# Fitting a minibinder to a GIY-YIG nuclease

The surface this binder covers is built from helices rich in lysine and arginine, strands bearing tyrosines, and a loop of small residues. It belongs to our target, a GIY-YIG nuclease family protein from Fusobacteriaceae.

Target sequence: MESNLWYVYMLRCEDNSIYTGIAKNYEKRFKEHLDGVGAKYTKSRKPVKIEKIFQCFTRSEASKLEYKIKKLTKIKKEKLIFE

Starting minibinder, 94 residues: MSKYDKKLASYLRSAIIVFKSIKRRIDKSSSKKVKIALADRMDDLFEVVLKKIAKAKNPEVKEYGKDLLKMAEQYDPQGQIYFLENQLEELENQ

All structures and outcomes here are computed, not measured, so real binding may differ. Every mutation is in the binder, and each mutant is compared with the reference, the best design so far. Mutations carry forward only when a mutant becomes the reference.

## Asp40 to glutamine, Tyr75 to glutamine, Asn86 to aspartate

Problem: Could glutamine in place of both Asp40 and Tyr75, with aspartate in place of Asn86, tighten the binder's hold?

Solution: No, the predicted hold is looser. Position 40 loses its salt bridge to target Lys43, and loop position 75 its packing against target Glu66 and Lys70. Asp86 gains a salt bridge to target Arg59, apparently too little compensation, though the three effects cannot be separated.

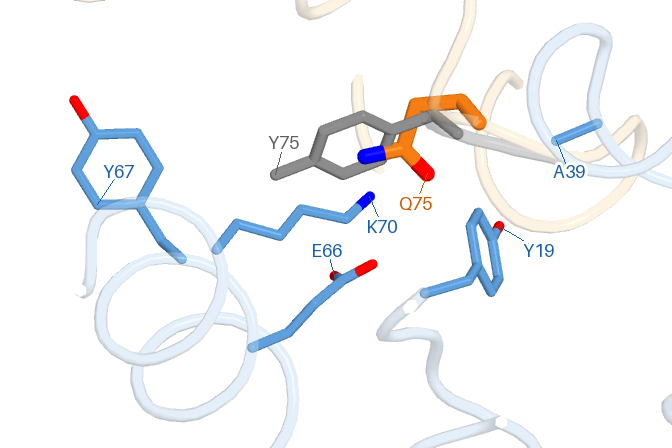
Glutamine (new, orange) in place of Tyr75 (old, gray), with target Glu66 and Lys70 among the blue residues. Each close-up shows one of several predicted models, with close polar atoms joined by dashes; the text counts only contacts that most of the models share.

## Glu73 to aspartate

Problem: True or false: aspartate in place of Glu73 would favor binding.

Solution: False; predicted binding is essentially unaffected. This loop residue hydrogen-bonds backbone to backbone with target Lys40 and Tyr41, and shortening the side chain preserves those bonds.

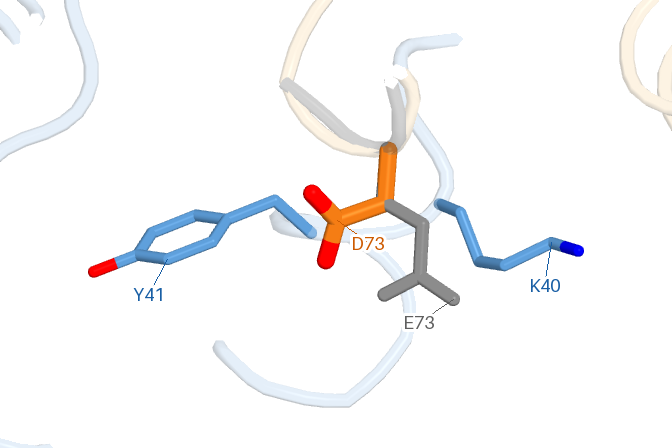
Aspartate in place of Glu73, with target Lys40 and Tyr41.

## Glu85 to lysine

Problem: Does lysine in place of Glu85 make the binder less effective?

Solution: No, it is predicted to be about equally effective. A salt bridge from helix 4 to target Arg59 gives way to neighboring positive charges, but packing persists, suggesting that this bridge is dispensable.

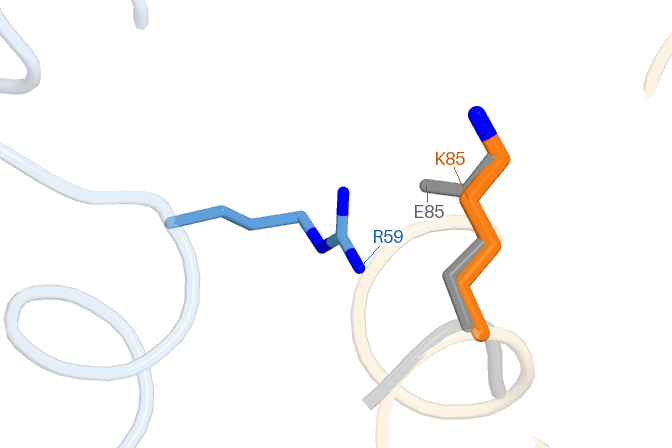
Lysine in place of Glu85, with target Arg59.

## Asp43 to glutamate

Problem: Tighter or looser binding with glutamate in place of Asp43?

Solution: Neither, really, in the prediction. This helix 2 residue keeps its charge, while its packing against target Lys40 fades to a graze at little apparent cost.

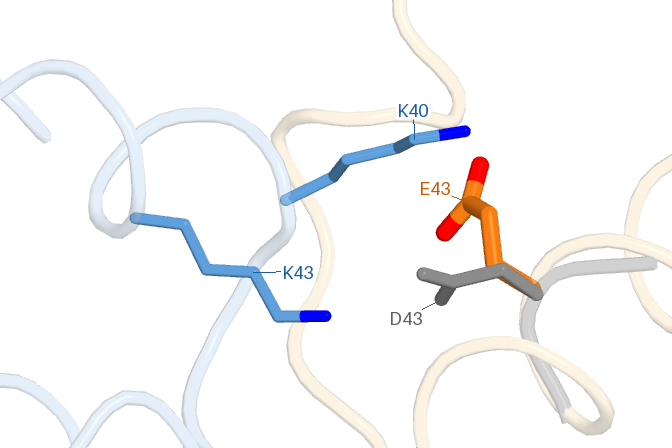
Glutamate in place of Asp43, with target Lys40 and Lys43.

## Glu85 to tryptophan

Problem: Good or bad for binding: tryptophan in place of Glu85?

Solution: Bad, as modelled. Contact with target Arg59 disappears and the binder shifts, gaining helix 2 contacts but losing a salt bridge to target Glu32 and some packing against target Tyr67. Since lysine is tolerated here, bulk is a likelier cause than lost charge.

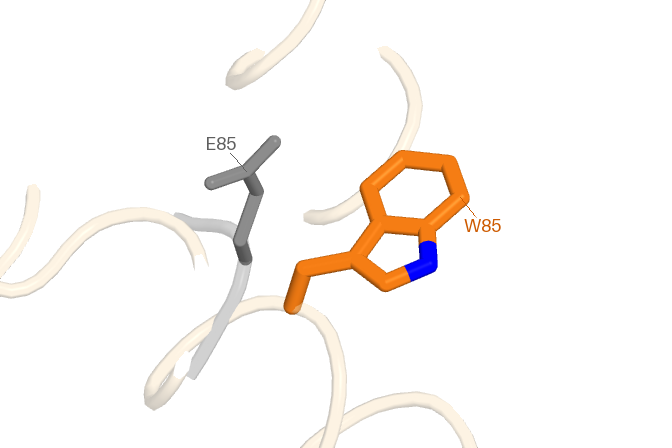
Tryptophan in place of Glu85, with the old binder laid onto the new pose.

## Tyr75 to alanine

Problem: Could alanine in place of Tyr75 give a tighter hold?

Solution: No, a looser hold is predicted. A methyl group cannot reproduce the ring's packing against target Glu66 and Lys70, and binder Asp67 loses its hydrogen bond to target Tyr67. The ring probably helps seat this region.

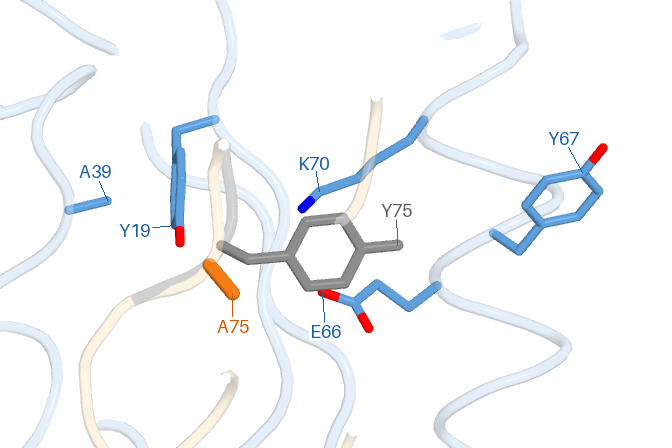
Alanine in place of Tyr75, with target Tyr19, Glu66 and Lys70.

## Ile36 to alanine

Problem: True or false: alanine in place of Ile36 would favor binding.

Solution: False; it is expected to disfavor binding. Isoleucine, in helix 2, only brushes target Gly36, Val37 and Lys43; alanine makes no lasting contact. Other contacts with target Tyr9, Asp35 and Gly38 also lapse, suggesting an indirect effect.

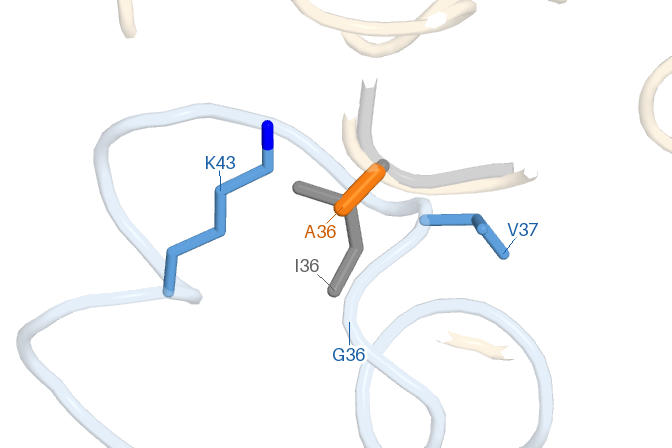
Alanine in place of Ile36, with target Gly36, Val37 and Lys43.

## Ile36 to lysine

Problem: Does lysine in place of Ile36 make the binder less effective?

Solution: No, it is predicted to be more effective, and this mutant becomes the reference. Lysine merely grazes target Lys43, and binder Asp76 loses a hydrogen bond to target His33, so the contacts leave the gain unexplained.

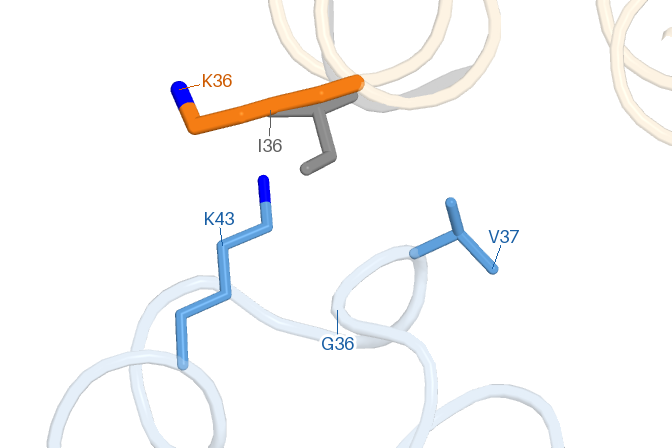
Lysine in place of Ile36, with target Gly36, Val37 and Lys43.

## Glu73 to aspartate, alongside Lys36

Problem: Tighter or looser binding with aspartate in place of Glu73 in this new reference?

Solution: Looser, by prediction. The backbone bonds to target Lys40 and Tyr41 survive, but nearby binder Asp76 loses its hydrogen bond to target Tyr9, perhaps reflecting a subtle loop adjustment.

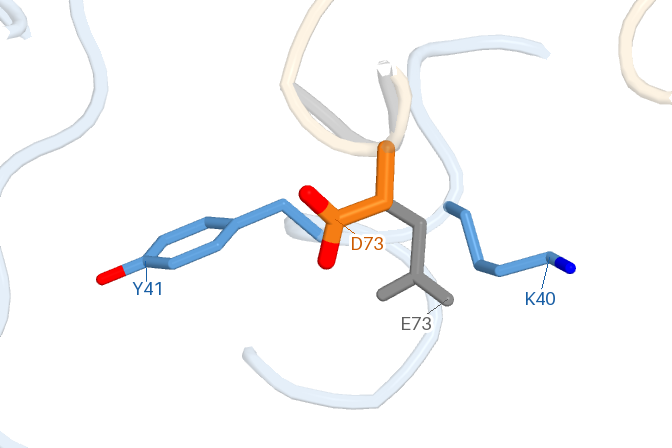
Aspartate in place of Glu73, with target Lys40 and Tyr41.

## Ala9 to isoleucine

Problem: Good or bad for binding: isoleucine in place of Ala9?

Solution: Good, as computed, and Ile9 joins Lys36 in the reference. Neither alanine nor isoleucine at this helix 1 position steadily touches the target. Better packing within the binder is possible, but the contacts offer no explanation.

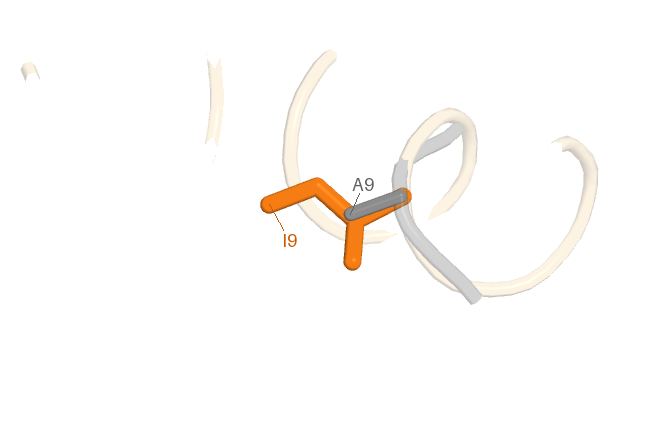
Isoleucine in place of Ala9.

## Glu73 to aspartate, alongside Ile9 and Lys36

Problem: Could aspartate in place of Glu73 tighten this reference's hold?

Solution: No, the predicted hold stays similar. The backbone bonds persist, while added packing against target Tyr41 and a salt bridge from binder Asp43 to target Lys43 accompany reduced packing against target Arg59.

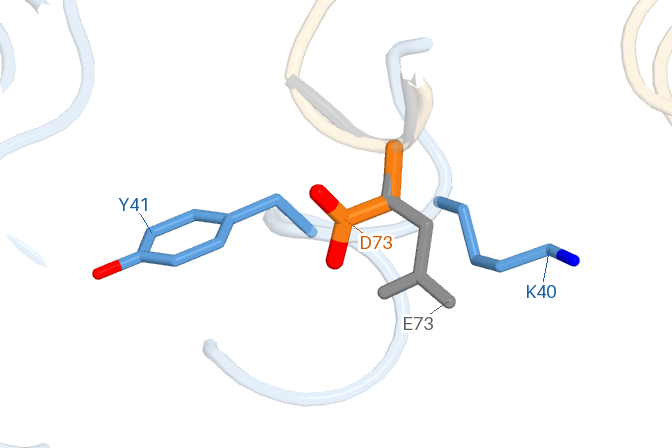
Aspartate in place of Glu73, with target Lys40 and Tyr41.

## Met71 to proline

Problem: True or false: proline in place of Met71 would favor binding.

Solution: False; predicted binding suffers greatly. Methionine's packing against target Tyr67 and Lys70 vanishes, as does binder Glu73's backbone bond to target Lys40. Proline lacks the amide hydrogen that helices rely on, and probably distorts helix 3 and the following loop.

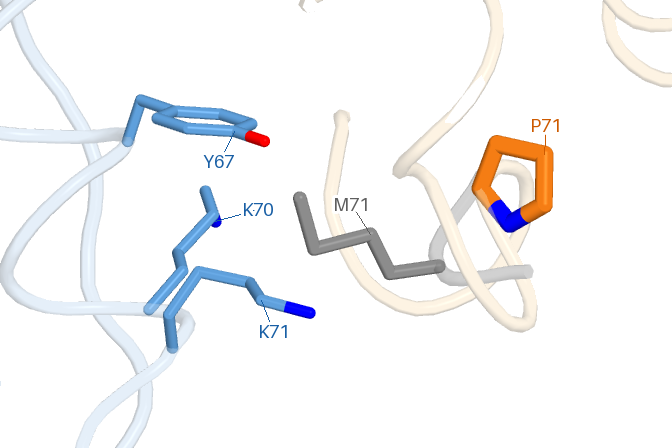
Proline in place of Met71, with target Tyr67, Lys70 and Lys71.

## Asp43 to threonine, Tyr75 to arginine, Gln78 to glutamate

Problem: Is the binder less effective with threonine in place of Asp43, arginine in place of Tyr75 and glutamate in place of Gln78?

Solution: Yes, far less effective in the prediction, which cannot place it reliably. In the reference, Tyr75 rests against target Glu66 and Lys70, and Gln78 against target Arg29. Arginine may be repelled by that lysine, but no single mutation can be blamed.

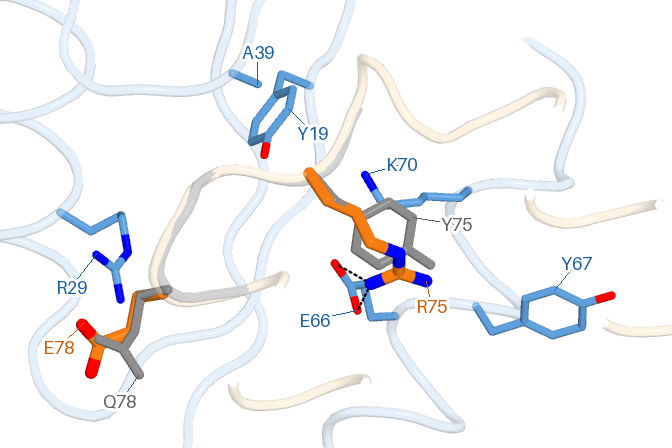
Arginine in place of Tyr75 and glutamate in place of Gln78, with target Arg29, Glu66 and Lys70.

## Arg13 to lysine, Glu73 to aspartate, Glu90 to isoleucine

Problem: Tighter or looser binding with lysine in place of Arg13, aspartate in place of Glu73 and isoleucine in place of Glu90?

Solution: Neither, as modelled. Positions 13 and 90 have no lasting target contact before or after, and position 73 keeps its backbone bonds.

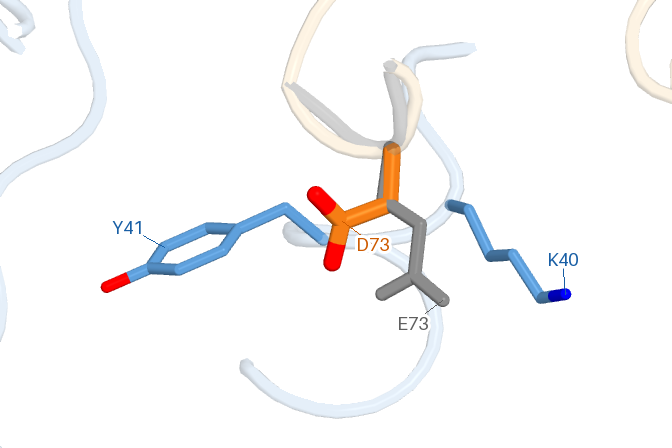
Aspartate in place of Glu73, with target Lys40 and Tyr41.

## Asp76 to tyrosine

Problem: Good or bad for binding: tyrosine in place of Asp76?

Solution: Very bad, by prediction, and no reliable arrangement emerges. This loop aspartate forms a salt bridge with target Arg29, hydrogen-bonds to target Tyr19 and nestles against target His33, Gly38 and Ala39. A large neutral ring probably suits neither the space nor the charge.

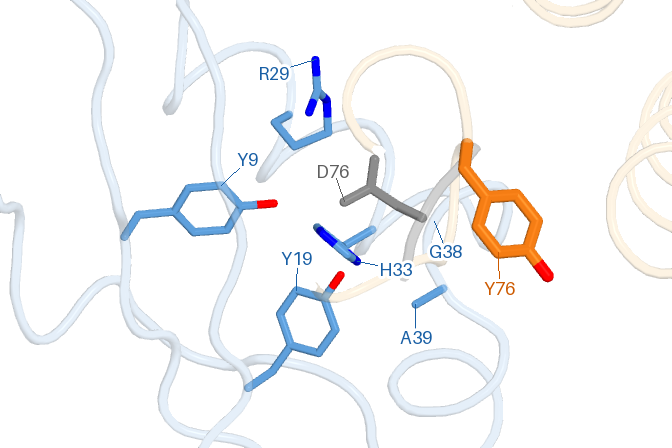
Tyrosine in place of Asp76, laid onto the earlier pose, with target Tyr19, Arg29 and His33.

## Ile17 to lysine

Problem: Could lysine in place of Ile17 give a tighter hold?

Solution: No, the expected hold stays similar. Neither side chain engages the target from helix 1, and new salt bridges elsewhere, to target Lys40 and Lys43, bring no evident benefit.

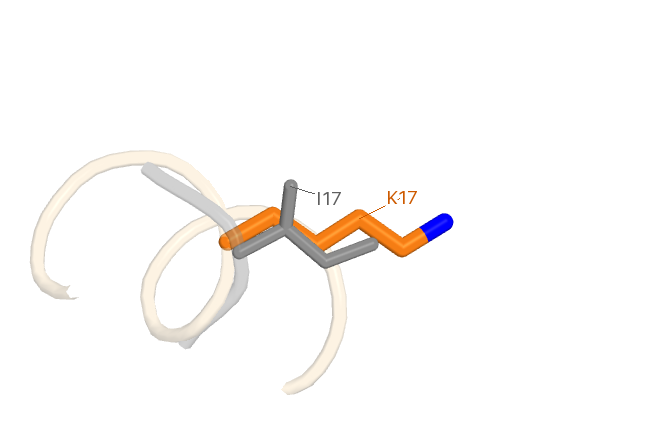
Lysine in place of Ile17.

## Leu68 to alanine, Glu73 to aspartate, Asn86 to tyrosine

Problem: True or false: alanine in place of Leu68, aspartate in place of Glu73 and tyrosine in place of Asn86 would together favor binding.

Solution: True, as predicted, and this mutant becomes the reference. Position 86, in helix 4, trades hydrogen bonds to target Arg59 and Ser63 for packing against target Ser63 and Lys64. Asp73 adds packing against target Tyr41, while Ala68 lets go of target Tyr67. The new packing may outweigh the losses, but credit belongs to the combination.

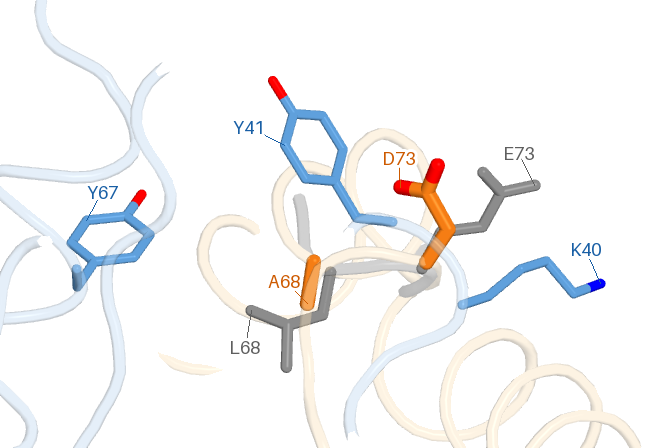
Aspartate in place of Glu73 and alanine in place of Leu68, with target Lys40, Tyr41 and Tyr67.

## What this target wants

The best design carries Ile9, Lys36, Ala68, Asp73 and Tyr86. Its interface is confidently modelled, and its predicted binding is far better than the starting design's.

Final sequence: MSKYDKKLISYLRSAIIVFKSIKRRIDKSSSKKVKKALADRMDDLFEVVLKKIAKAKNPEVKEYGKDALKMADQYDPQGQIYFLEYQLEELENQ

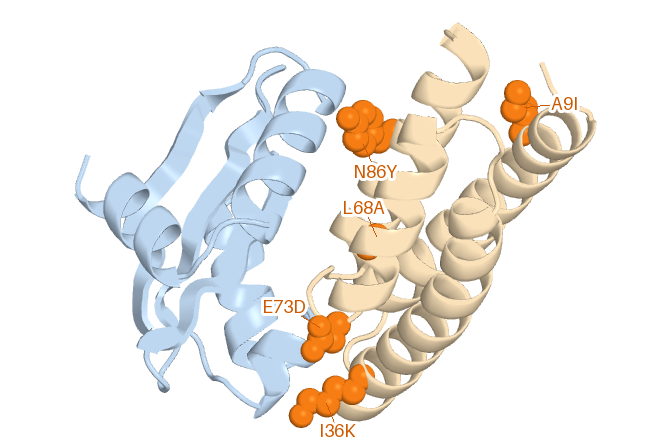
The final complex, target pale blue and binder pale orange, with mutated side chains as orange spheres.

The predictions favor preserving the binder's loop between helices 3 and 4: backbone pairing at position 73, tyrosine at 75 against target Lys70, and a small acid at 76 facing target Arg29. Beside it, they favor methionine over proline at 71. Binder acids at 40, 67 and 89 meet the target's positive charges, although extra salt bridges do not reliably help.

They also favor lysine at binder position 36 and isoleucine at 9, for unclear reasons, and Tyr86 in company with Ala68 and Asp73. Position 85 accepts either charge. The changes they warn against are tryptophan at 85, alanine at 36, proline at 71, removing the ring at 75 and introducing one at 76.